Designing a minibinder against tRNA-specific adenosine deaminase

The starting design is a 94-residue helical minibinder that lays its first helix across two helices of the target, a tRNA-specific adenosine deaminase from the Bacteroidota/Chlorobiota group. No experiment stands behind these structures or outcomes; all are computed.

Target: MEQHHKFMRQALDCATQSLRTGDVPIGAVIVHEGRVIGKGWNQVEKLQDASAHAEIIAISSASDALQEKYLTASTLYVTIEPCTMCAGAIELARIPRVIFGAQEPKTGACGSIRSILGPESGPNASAREVYGGILEDECATLMKTFFQGLRHGSKEG

Starting binder: MSEEKERLARRIIQAILILEFIAKGGKPYSDEEFDELEKEVMKAASGDDDDDEEVKKRLRKKGLKLYRKKRKEDGVDDDEADKDFEKVLKNFGF

Backbone model:
Amino acid sequence: MEQHHKFMRQALDCATQSLRTGDVPIGAVIVHEGRVIGKGWNQVEKLQDASAHAEIIAISSASDALQEKYLTASTLYVTIEPCTMCAGAIELARIPRVIFGAQEPKTGACGSIRSILGPESGPNASAREVYGGILEDECATLMKTFFQGLRHGSKEG
Amino acid sequence: MSEEKERLARRIIQAILILEFIAKGGKPYSDEEFDELEKEVMKAASGDDDDDEEVKKRLRKKGLKLYRKKRKEDGVDDDEADKDFEKVLKNFGF
């Protein structure tokens, strides 16, 4: 629990970087042997790339650091529940543990709209340990505040 | 610096970035602008006072000052800047 909080705080620090470019503030880190080896943050707006999610960037970063395409001894920490695309990328990278902060009720694929990862996802799912709730309130508050700011800026009635 | 002070400082940085994105229509912060913002906020968090409420007050005051400065560059007066800043900080528990 306390070690998970440490790494989720680093994912939250990454999420702050998304704000520099007006991106939805989602961050991720990948941990291997107790060390962060990959970092990512949402850069959809920065890169004009709909797939430039925090998880995708963190996976690429970790694979580069290890010079390996599979992350079979790594844990992914992400501030918001992975969507379908990112759950698929996690599966392809063979990451065995995924820990997230807050649920994403509209697009979340790790328990919200569907469950692509974990034991109920079938025999071929790579991630066998998937759970959320780590620094949940902090992760959720950042997201809520960002979207409330967008509503205010659009002059809601 | 304590974990709570770092958390509070992060919230101020996030608040300013959110508000500047809205005000400027999504223009990015340069590395230099972000580094300066981070340095100023972390300096305010690292004072001798260990009382969390005093750190909050100091960080709130520093954040307002920094946000007013940025909004002046856009021709926005301090009263308008303050109203917007306070709404976001309320969500973050300041």

Along that first helix, binder E3, R7 and R10 pair with target R9, E138 and D13, while binder Q14, L17 and I18 gather around target L19. The binder's second helix meets target R20, and its fourth lies against target T141, L142, T145 and Q148. This design is the current lead until a variant beats it.

1. Does R10K/D31S/N91S/F92L leave predicted binding better or worse than the current lead's? Result: Much worse. The variant has no reliable placement on the target. In the lead, binder R10 and D31 form salt bridges with target D13 and R20, N91 hydrogen-bonds to target Q148, and F92 rests on target T141, L142 and T145. Shorter side chains may fall short of these partners, but no single replacement can be blamed.

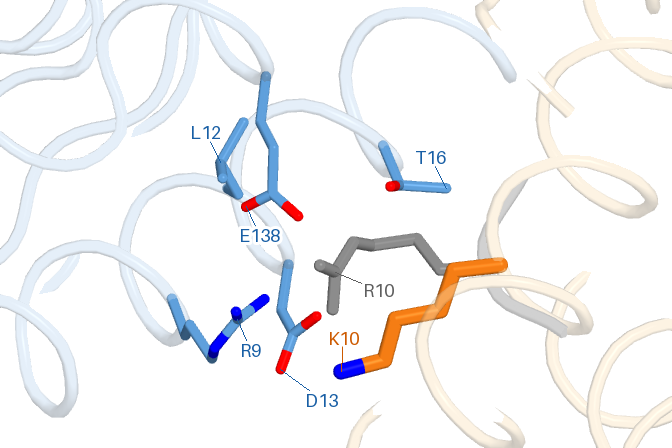
R10K overlaid on the earlier pose near target R9, D13 and E138, with the old side chain gray, the new one orange and target residues blue. The close-ups each come from a single predicted structure, whose polar contacts are dashed; some don't hold up in repeat predictions, and the text doesn't count them.

2. Can you tell whether modelled binding gets worse or better with I22H? Result: Much better, most likely. At the end of the first helix, isoleucine only lies against target G149 and G153. Histidine touches target G149 and L150 and hydrogen-bonds to the backbone of F146. That polar anchor plausibly outweighs binder Y29 losing hold of target R20. This variant becomes the current lead.

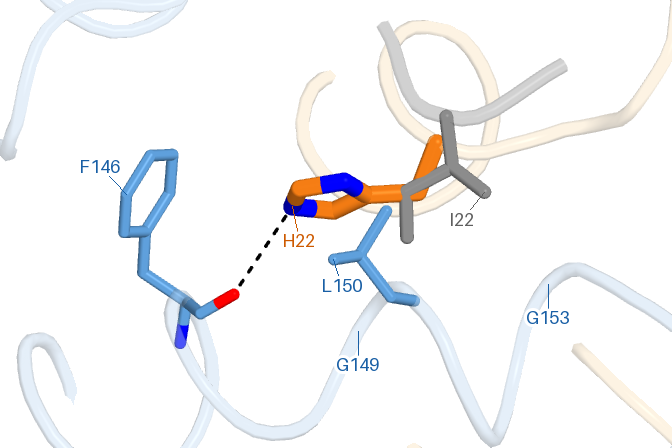
I22H beside target F146, G149, L150 and G153.

3. Is D49G expected to improve or spoil binding? Result: It seems to do neither. Neither aspartate nor glycine makes lasting target contact from this binder loop, so the lead stands.

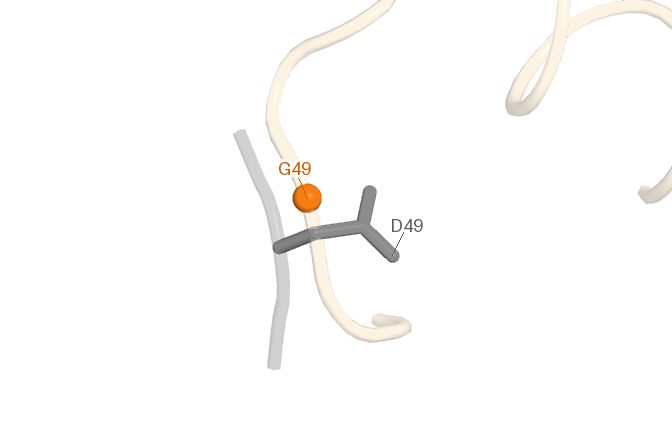
D49G, with no target residue near enough to draw.

4. Is R7Q/Q14N/K24R/K87E predicted to bind better or worse than the lead? Result: Much worse. Binder position 7 leaves target E138, and R10 loses target L12 and D13. Binder N14, a carbon shorter than glutamine, gives up the hydrogen bond to target T16 and the contact with L142, so reach may matter here. Position 24 stays clear of the target, and 87 only grazes it.

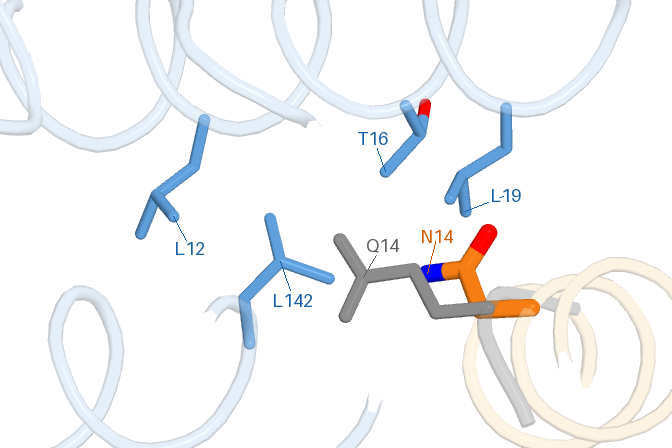
Q14N among target L12, T16, L19 and L142.

5. Does computed binding get worse or better with E3Q/I13L/Q14R/A23M? Result: Much worse, most likely. Binder R14 keeps the hydrogen bond to target T16 and adds salt bridges to D13 and E138. Binder L13 settles against target T16, while M23 makes no steady contact. However, neutral Q3 loses the salt bridge to target R9 and the binder shifts, perhaps to accommodate the long arginine.

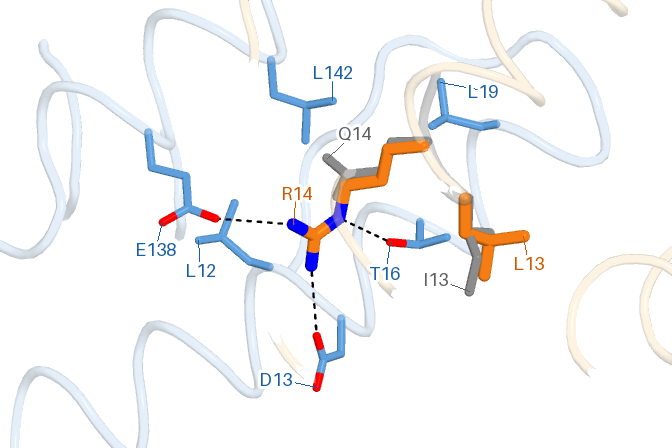
Q14R and I13L near target D13, T16 and E138.

6. Should R10D/R11V/L17Y improve or spoil predicted binding? Result: It tends to spoil it badly, leaving no dependable pose. In the lead, binder R10 pairs with target D13 and E138, R11 hydrogen-bonds to that glutamate's backbone, and L17 touches target L19. Aspartate facing two acids may be repelled, though the other replacements could contribute.

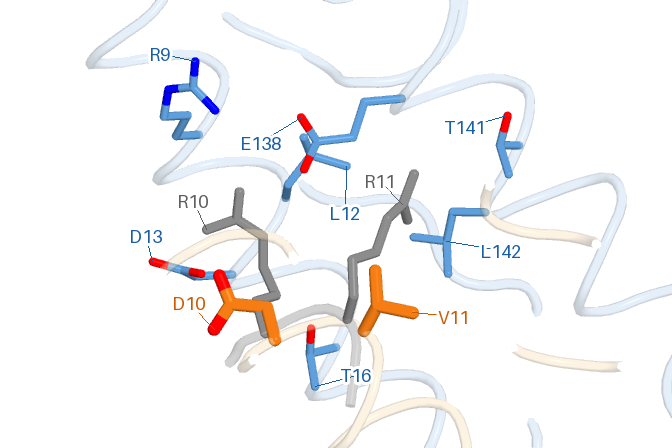
R10D and R11V overlaid on the earlier pose near target D13 and E138.

7. Does R11L/P28L/D48E leave modelled binding better or worse? Result: Better. In the loop after the first helix, proline only brushes target R20, whereas leucine reaches target T21. Neighboring binder Y29 regains hydrogen bonding to target R20, and Q14 bonds to the backbone of target L12. These gains apparently offset position 11 releasing target E138; position 48 stays off the interface. All three replacements enter the new lead.

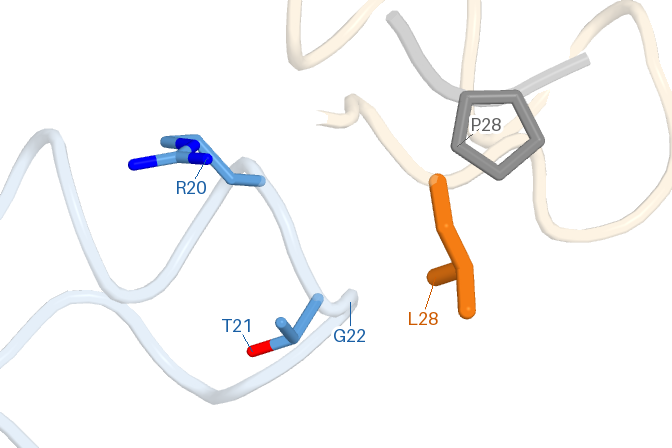
P28L beside target R20, T21 and G22.

8. Can you tell whether predicted binding gets worse or better with F21Y? Result: Most likely neither. Late in the first helix, tyrosine keeps phenylalanine's contact with target G22 and adds F146. Target L150 trades binder H22 for binder L19 and D84, and binder Y29 loses a hydrogen bond. The changes seem to cancel, and the lead stays.

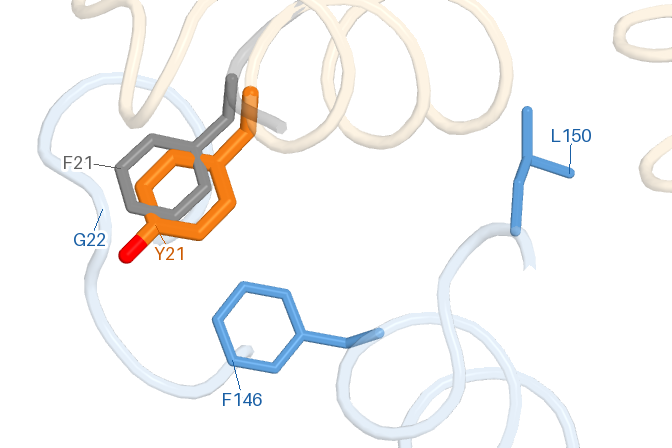
F21Y near target G22, F146 and L150.

9. Is L19A/F21I/D49G/K65E expected to improve or spoil binding? Result: It tends to improve it. Binder I21 touches target L19 and F146 as well as G22, suggesting that a branched aliphatic side chain suits this hydrophobic patch. Binder R7 and N91 gain packing, while Y29 lets go of target R20. The other replaced positions make no steady target contact, but indirect effects remain possible. All four replacements carry into the new lead.

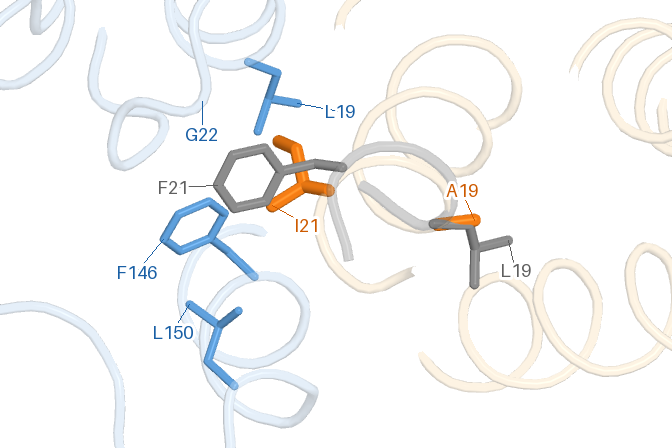
F21I and L19A near target L19, G22, F146 and L150.

10. Is R10Y/H22Q/L28P/E65K predicted to bind better or worse than the lead? Result: Much worse. Uncharged binder Y10 cannot keep the salt bridges to target D13 and E138. Binder Q22 moves its backbone hydrogen bond from target F146 to T145 and loses L150, while P28 loses target T21. Position 65 remains off the interface. The losses probably add up.

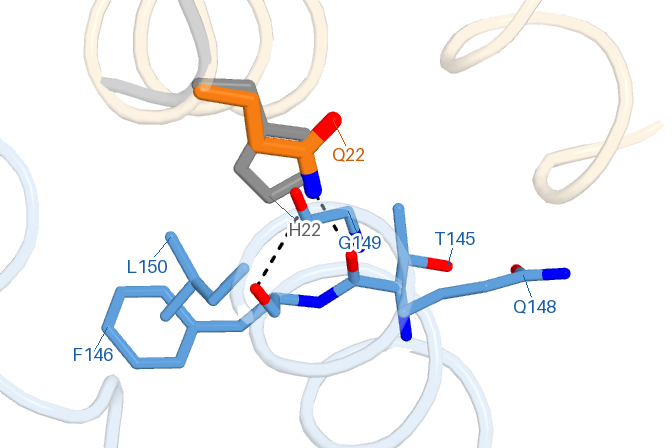
H22Q beside target T145, F146, G149 and L150.

11. Does computed binding get worse or better with I18R/D31N/F34H? Result: Much worse, most likely, with no trustworthy pose. In the lead, binder I18 nestles against target L19, T145 and F146, a mostly nonpolar site where a charge would probably be costly. On the second helix, N31 lacks the charge that pairs with target R20, and H34 is more polar than the phenylalanine covering target T16 and R20.

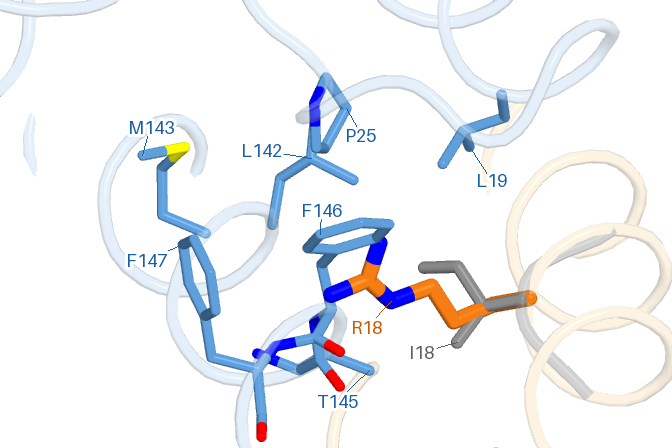
I18R overlaid on the earlier pose near target L19, T145 and F146.

12. Should R7E/R10E/F34A improve or spoil modelled binding? Result: It tends to spoil it. Binder E10 hydrogen-bonds to target T16 but loses arginine's salt bridges and sits near the like-charged target D13. Binder A34 keeps target R20 but loses T16. New salt bridges, from binder E7 to target R9 and from binder D35 and E38 to target R20, may soften the setback.

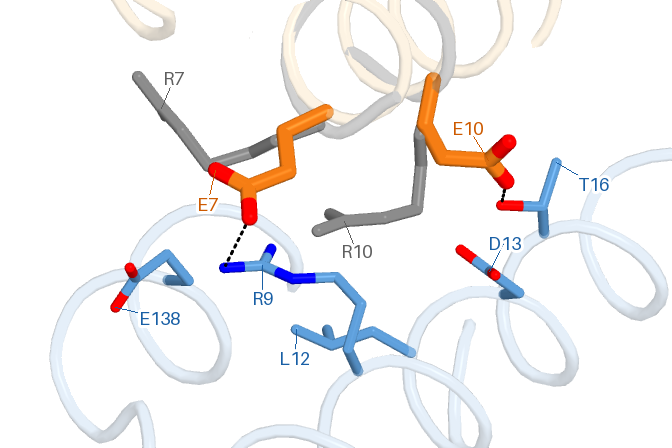
R10E and R7E near target R9, D13, T16 and E138.

13. Does R7Q/Q14H/L28M/N91F leave predicted binding better or worse? Result: Much worse. Binder H14 still hydrogen-bonds to target T16 but not to the backbone of L12, perhaps because its ring is less adaptable than glutamine. Binder Q7 only skims target E138, M28 loses target T21, and F91 cannot hydrogen-bond to target Q148. The binder also shifts.

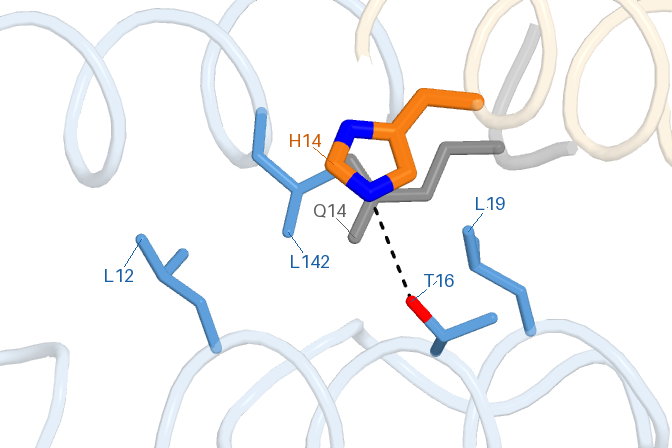
Q14H among target L12, T16, L19 and L142.

14. Can you tell whether modelled binding gets worse or better with E3L/I18K/I21L/D31E? Result: Much worse, most likely, and no convincing pose emerges. Binder L3 cannot form the salt bridge to target R9, and K18 again brings charge to the patch around target L19 and F146. These seem likelier causes than the conservative replacements at 21 and 31, though none is tested alone.

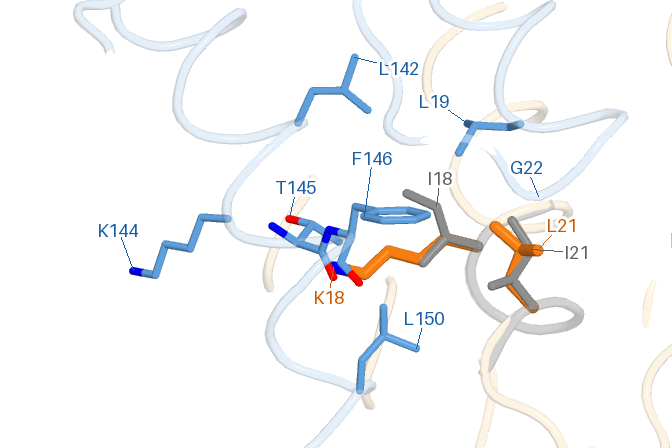
I18K and I21L overlaid on the earlier pose near target L19, G22 and F146.

15. Is R7N/R10G/I21A/N91D expected to improve or spoil binding? Result: It tends to spoil it badly. Binder G10 and A21 lose all steady target contact, presumably being too small to reach. Binder N7 moves from target E138 to R9, and D91 hydrogen-bonds to target T145 instead of Q148.

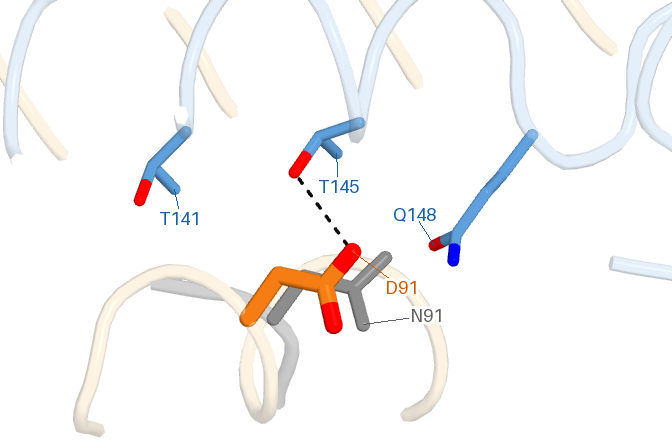
N91D beside target T141, T145 and Q148.

16. Is N91G predicted to bind better or worse than the lead? Result: Neither; binding looks about equal. On the fourth helix, glycine gives up asparagine's packing on target T145 and hydrogen bond to Q148, but its backbone bonds to T145. The side chain appears dispensable, and the lead stays.

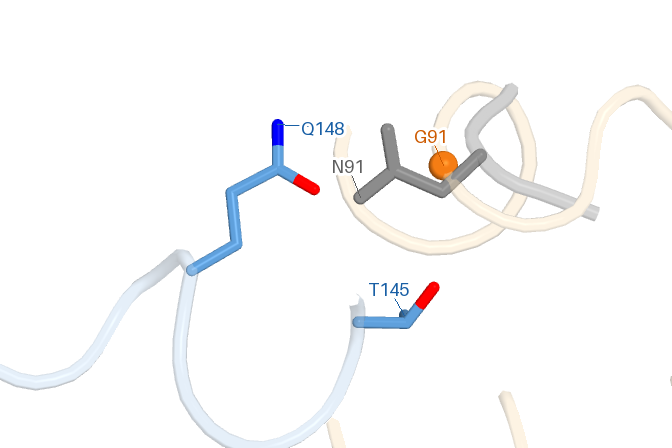
N91G beside target T145 and Q148.

The best design is variant 9, carrying R11L/L19A/F21I/I22H/P28L/D48E/D49G/K65E. It has a confidently modelled interface and is predicted to bind much better than the start.

Final binder: MSEEKERLARLIIQAILIAEIHAKGGKLYSDEEFDELEKEVMKAASGEGDDDEEVKKRLRKKGLELYRKKRKEDGVDDDEADKDFEKVLKNFGF

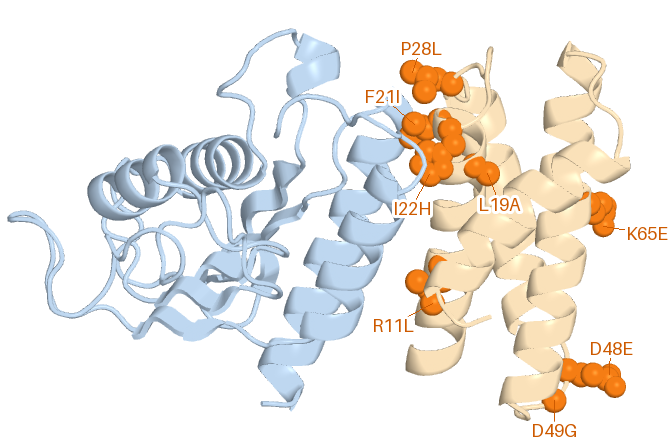
The final complex, with the target pale blue, the binder pale orange and side chains that differ from the start as orange spheres.

The predictions favor a first helix with a hydrophobic stretch, binder L17, I18 and I21, over target L19 and F146. Histidine at 22, bonding to the target's F146 backbone, is the only gain shown by a single replacement. The remaining preferences are inferred from combined replacements and modelled contacts. They favor binder Q14 for hydrogen bonds to target L12 and T16, and complementary charges: binder R10 against target D13 and E138, E3 against target R9, and D31 against target R20. Nonpolar binder L28, F34 and F92 cover the flanks at target T21, T16 and L142. Binder positions 49 and 91 tolerate glycine, and 11 need not be arginine. The predictions argue against placing charge at 18, replacing R10 or Q14, and shrinking 21 to alanine.